# Side-chain replacements in a nanobody against a DUF2846 domain-containing protein

Target, a DUF2846 domain-containing protein from Bacteroidota: MSMSFYIKIFYTLVWASLRFTSTDTPKAKLFILREREFWGSSVSIIIQGKKIAELSQNRYIEIELPAESTVIEISRNIQEKIEVKAVIKLEANKTYYLKVYRELDYFKDQLMLGRLGTQSALQELKHMKKYDFSAIP

Starting nanobody, numbered sequentially rather than by an antibody scheme: QVKLQESGGGLVQPGESLTLSCAVSVRLDDFNSLGWYRQAPGKQREMVASINFNGKINYLDSVKGRFTVSRDNTKNTVKLQMNSLKPEDTAIYYCNAQQRTIDGNENYWGQGTQVTVSS

Here is the predicted structure of the unmutated complex.
Amino acid sequence: MSMSFYIKIFYTLVWASLRFTSTDTPKAKLFILREREFWGSSVSIIIQGKKIAELSQNRYIEIELPAESTVIEISRNIQEKIEVKAVIKLEANKTYYLKVYRELDYFKDQLMLGRLGTQSALQELKHMKKYDFSAIP
Amino acid sequence: QVKLQESGGGLVQPGESLTLSCAVSVRLDDFNSLGWYRQAPGKQREMVASINFNGKINYLDSVKGRFTVSRDNTKNTVKLQMNSLKPEDTAIYYCNAQQRTIDGNENYWGQGTQVTVSS
Repeated sequence: MSMSFYIKIFYTLVWASLRFTSTDTPKAKLFILREREFWGSSVSIIIQGKKIAELSQNRYIEIELPAESTVIEISRNIQEKIEVKAVIKLEANKTYYLKVYRELDYFKDQLMLGRLGTQSALQELKHMKKYDFSAIP
Repeated sequence: QVKLQESGGGLVQPGESLTLSCAVSVRLDDFNSLGWYRQAPGKQREMVASINFNGKINYLDSVKGRFTVSRDNTKNTVKLQMNSLKPEDTAIYYCNAQQRTIDGNENYWGQGTQVTVSS
């Protein structure tokens, strides 16, 4: 029985112990809704610097995230130019509803990200399809 | 907590240069805008230089060509190179970071560093 075999078992057990970190990490639930519109292509939703979805009109994402200050970025075009960068402080065991919408006026067409109250969000969600995280790593 | 700390201020002669530095306690990519403001006695605080999250840089007209703002994401620092200093540049210089939150905008300020250019 070689010393290398015992060292590998030791590292495996230590690694398994480190991976068995608490599942009590404080979490929050986040909904991001995108309203119906005829002229909008999908938008990229980027959370903490990672692109998590291409959100088409009349769809929403539902995701569980650590309870911390969270940077949300939104890009509208294929070149992935960031048009919205906003921070939300997510508190443990709370649910948040955000809406992606377009602000149009004479001078600009601008993507916006705003907060919805729970009751308003639930009304809008009735008519939206849930985004499928089919390739979530 | 977001903390900003300026350094590099001092007393200089007209035509000399100073480099101001701002240490930021969190990643610079967390902010929509980073930059420098100044306030002379009896005056309102005014923007001197800014860098937005898309890399666009804006300067106060009176400092264009003399001042250069930059950021170092690996060191979490924002710098202001001030060349060809004039007595009218005398002010307290404040580092500023602006963060858009879902509920509004947040501004973070350092305590300021004095720059004095002899008349």

All structures and binding outcomes below were predicted by computation, and none was measured in an assay.

## 1. Gln99→Ser

Gln99, in the binder's CDR3, rested against target Val87. In the modelled complex, the Gln99→Ser variant bound less favorably than the starting design, which remained the current lead. The variant could not be placed reliably on the target. Serine may have been too short to cover the valine.

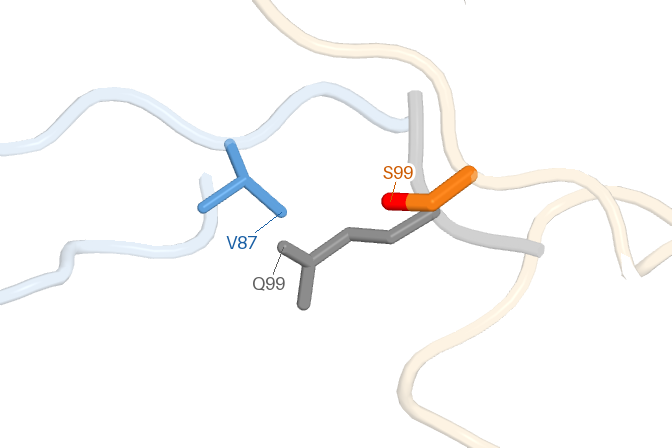
Gln99→Ser beside target Val87, with the old side chain in gray, the new one in orange and the target in blue. In every panel, a dashed line is a polar contact in that particular model; the description keeps to bonds found in a majority of the models.

## 2. Gln98→Phe

This step replaced CDR3 Gln98, which had no persistent target contact, with phenylalanine. Predicted affinity rose, and the replacement was carried forward. Phe98 made no persistent contact either, so the contacts did not explain the gain.

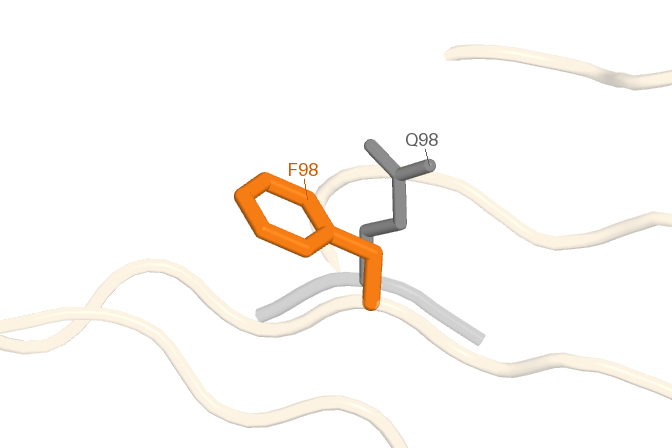
Gln98→Phe, with no target residue near enough to draw.

## 3. Asn32→Glu

CDR1 Asn32 formed a hydrogen bond to the backbone of target Lys85. After Asn32→Glu, the interface was predicted to be far less stable, and the replacement was dropped. No dependable binding geometry emerged. Glutamate is longer and lacks asparagine's amide donor, so it probably could not preserve the bond.

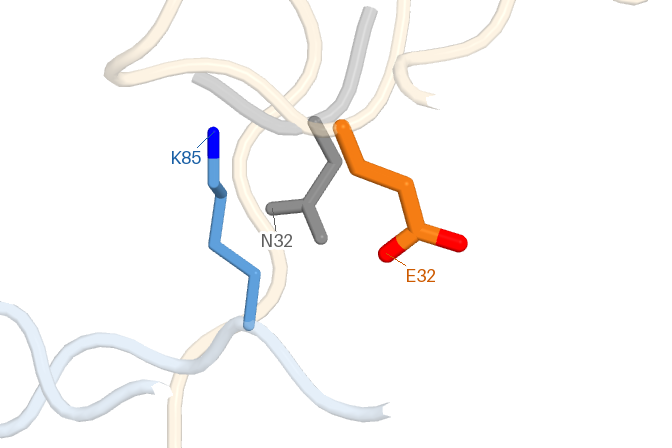
Asn32→Glu with target Lys85.

## 4. Phe31→Met

CDR1 Phe31 only grazed target Lys85. Phe31→Met gave a binder predicted to be on par with the current lead, and phenylalanine stayed. Methionine made the same marginal contact, suggesting that neither hydrophobic side chain contributed much directly.

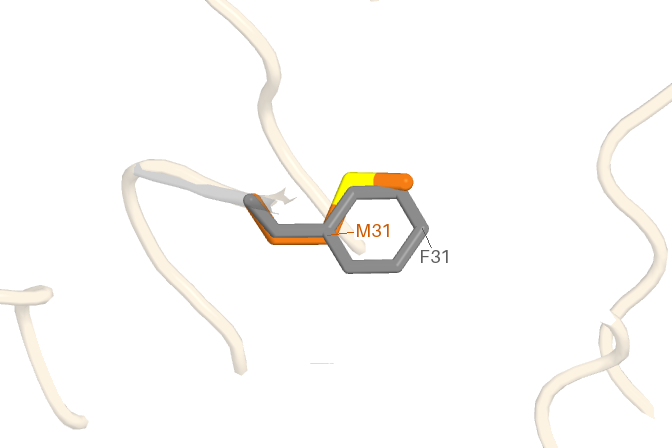
Phe31→Met, with no target residue within drawing distance.

## 5. Phe53→Val

The Phe53→Val variant altered a CDR2 residue that lay against target Ile82 and Lys85. It was computed to be the stronger binder and became the current lead. Val53 kept both contacts, and others appeared nearby: the backbone of binder Phe31 hydrogen-bonded to target Lys85, while binder Asn32 and Asn54 met target Lys85 and Ile82, respectively. The smaller hydrophobic side chain may have let both loops settle closer.

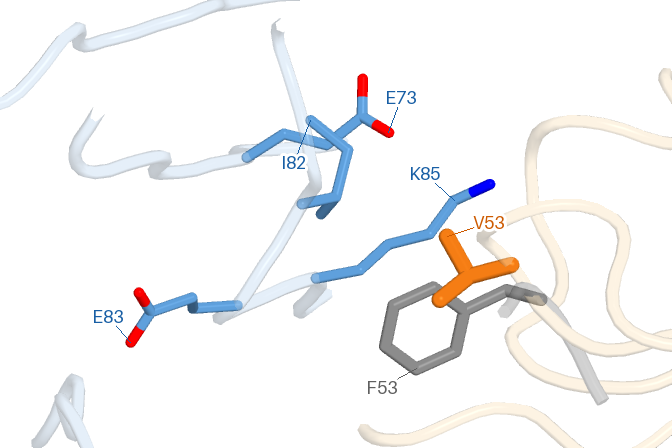
Phe53→Val among target Glu73, Ile82, Glu83 and Lys85.

## 6. Asn54→Leu

CDR2 Asn54 contacted target loop residues Lys81 and Ile82 and hydrogen-bonded to the latter's backbone. In the modelled complex, the Asn54→Leu variant bound far less favorably than the current lead and was set aside. Its position on the target was uncertain. Leucine is of similar size, but its side chain cannot form hydrogen bonds, which plausibly left a target backbone group without a partner.

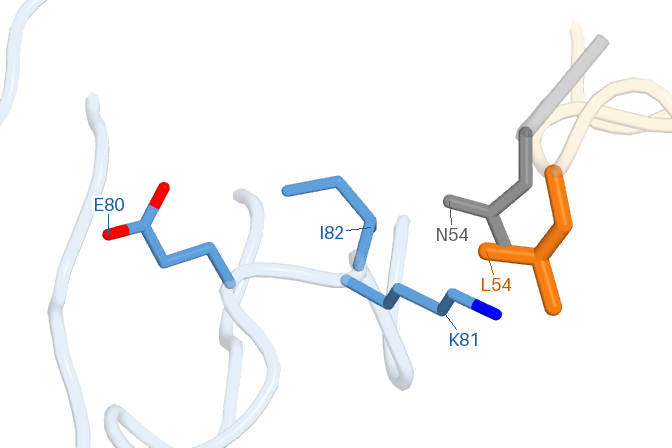
Asn54→Leu with target Glu80, Lys81 and Ile82.

## 7. Arg100→Glu

Arg100→Glu reversed the charge of a CDR3 residue whose backbone hydrogen-bonded to that of target Val87. Predicted affinity was essentially unchanged, and arginine was retained. Glu100 preserved the bond, although binder Asn32 lost its packing against target Lys85. Because position 100 engaged the target through main-chain atoms, its charge probably mattered little.

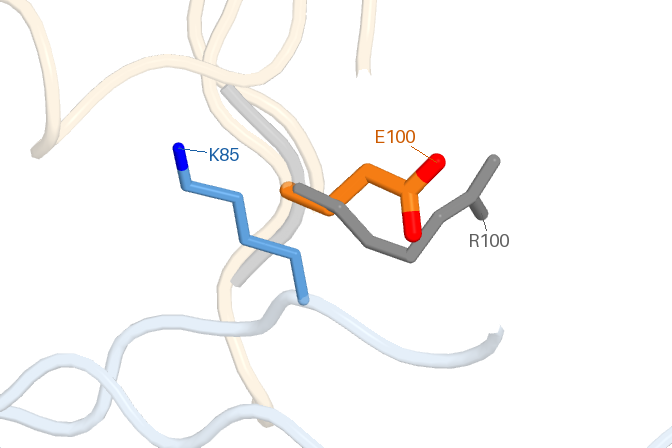
Arg100→Glu near target Lys85.

## 8. Ile102→Asn

CDR3 Ile102 sat among target Ala86, Ile88, Leu98, Leu113 and Arg115 and shared a backbone hydrogen bond with target Val87. The interface after Ile102→Asn was expected to be much less stable, so isoleucine stayed. No trustworthy arrangement of the complex was found. A polar amide would likely shed water without finding new partners in this mostly hydrophobic patch.

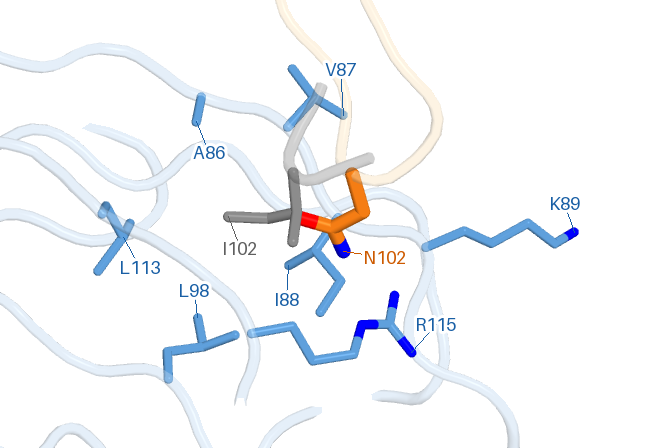
Ile102→Asn, laid onto the earlier design's pose, with target residues including Ile88, Leu98, Leu113 and Arg115.

## 9. Asp103→Tyr

CDR3 Asp103 formed a salt bridge with target Arg115. Asp103→Tyr was predicted to give a much poorer binder than the current lead and was not kept. The variant's contacts could not be assigned with confidence. Loss of the charge pair was a likely cause, though the bulky ring may also have contributed.

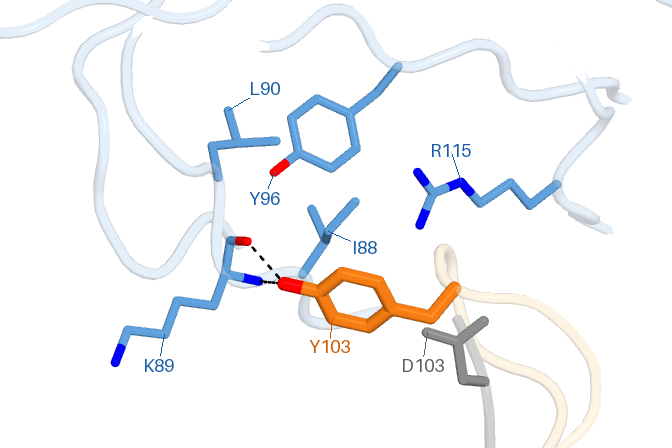
Asp103→Tyr with target Ile88, Lys89, Leu90, Tyr96 and Arg115.

## 10. Asn54→Lys

The Asn54→Lys variant revisited the CDR2 residue that touched target Lys81 and bonded to the backbone of target Ile82. It was computed to be by far the weaker binder and was discarded. Its binding mode was unresolved. Lysine probably overreached the backbone partner and may have been repelled by target Lys81. Together with the leucine result, this pointed to a need for a short, hydrogen-bonding side chain.

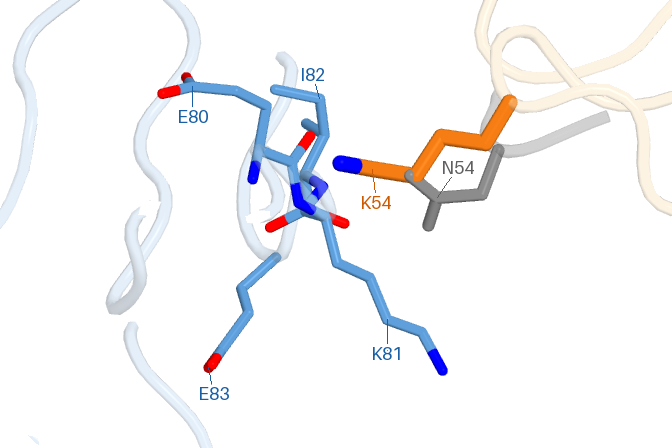
Asn54→Lys, superimposed on the earlier design's pose, with target Glu80, Lys81, Ile82 and Glu83.

## 11. Arg100→Trp

CDR3 Arg100 paired with target Val87 backbone to backbone. In the modelled complex, the Arg100→Trp variant bound far less favorably, leaving the current lead unchanged. No reliable placement was obtained. Since glutamate had been tolerated, the rigid, bulky indole was the likelier problem than the lost charge, perhaps because it kept the backbones apart.

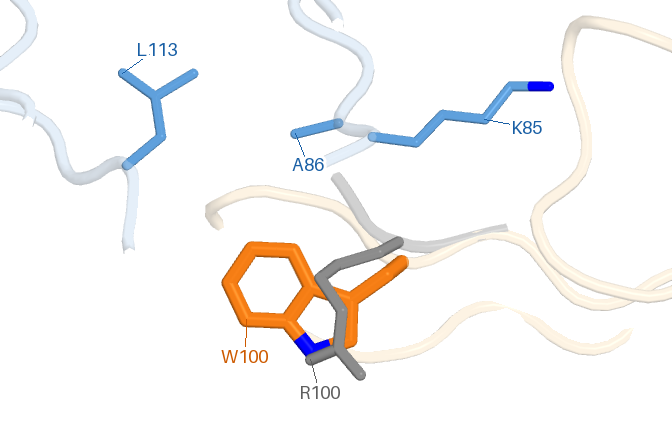
Arg100→Trp, laid onto the earlier design's pose, with target Lys85, Ala86 and Leu113.

## 12. Ile102→Leu

Ile102→Leu moved the branch point of the CDR3 side chain lodged in the target's hydrophobic patch. Predicted affinity was about the same, and isoleucine was retained. Leu102 kept the backbone bond to target Val87 and the packing against Ala86, Ile88, Leu98 and Leu113, but no longer met Arg115. Set beside the asparagine result, this suggested that hydrophobicity mattered more than exact shape.

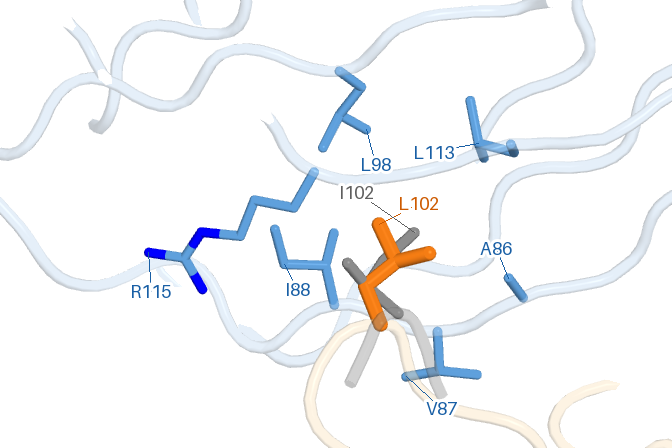
Ile102→Leu among target Ala86, Val87, Ile88, Leu98, Leu113 and Arg115.

## 13. Thr101→Trp

CDR3 Thr101 made only glancing contact with target Val87. After Thr101→Trp, the interface was predicted to be far less stable, and threonine stayed. The variant had no well-defined bound position. Both neighboring binder residues bonded to the backbone of target Val87, so a large ring between them may have disrupted that pairing.

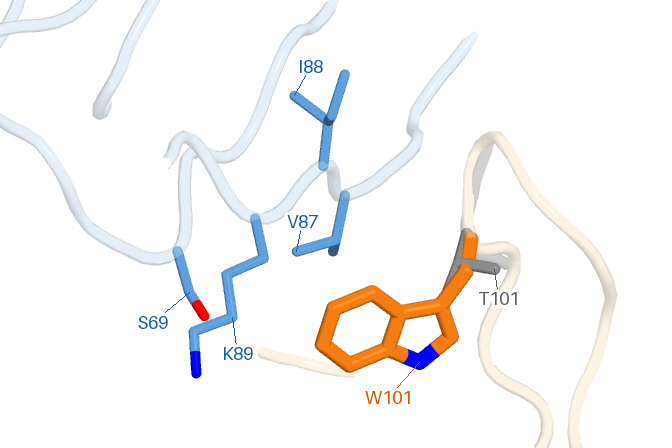
Thr101→Trp with target Ser69, Val87, Ile88 and Lys89.

## 14. Asp30→Leu

CDR1 Asp30 lay against target Val71. Asp30→Leu gave a binder predicted to be far better, which became the current lead. Leu30 rested on target Val87 instead, and binder Arg27 gained a hydrogen bond to the backbone of target Ser69. An aliphatic side chain probably suited these valines better than a carboxylate, which is costly to remove from water.

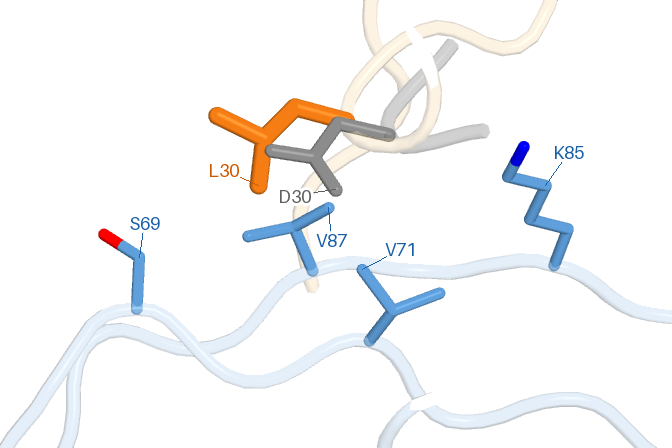
Asp30→Leu with target Ser69, Val71, Lys85 and Val87.

## 15. Gly55→Asp

The Gly55→Asp variant added a charge at a CDR2 position with no lasting target contact. It was computed to be neither appreciably stronger nor weaker than the current lead, and glycine was kept. Asp55 also made no lasting contact, which likely accounted for the neutral result.

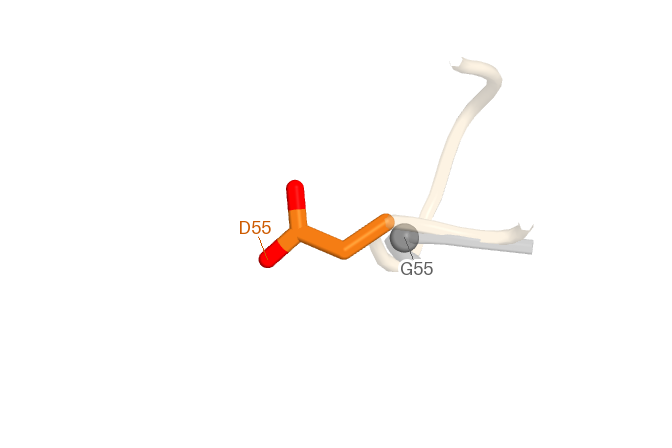
Gly55→Asp, with no target residue close enough to show.

## Final design and the target's preferences

The best design overall carried Asp30→Leu + Phe53→Val + Gln98→Phe. It was predicted to bind far better than the starting nanobody, and its interface was modelled with confidence.

Final sequence: QVKLQESGGGLVQPGESLTLSCAVSVRLDLFNSLGWYRQAPGKQREMVASINVNGKINYLDSVKGRFTVSRDNTKNTVKLQMNSLKPEDTAIYYCNAFQRTIDGNENYWGQGTQVTVSS

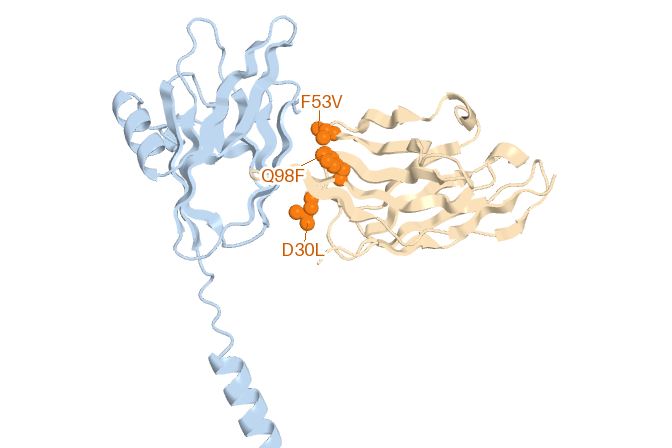
The final complex, with the target in pale blue, the binder in pale orange and the replaced side chains as orange spheres.

The predictions favored a binder that gripped the target strand around Lys85 and Val87. In CDR3, this meant backbone pairing through positions 100 and 102, glutamine at 99, isoleucine or leucine at 102 for the hydrophobic patch, and aspartate at 103 opposite target Arg115. In CDR1 and CDR2, it meant asparagines at 32 and 54 to bond to the target backbone, an aliphatic residue at 30 and a compact hydrophobic one at 53. Binder Phe98 was favored for no evident reason.

The predictions disfavored shortening binder position 99 to serine, losing the amide at 32 or 54, making 102 polar, exchanging the acid at 103 for tyrosine, and placing tryptophan at 100 or 101, beside the paired backbones.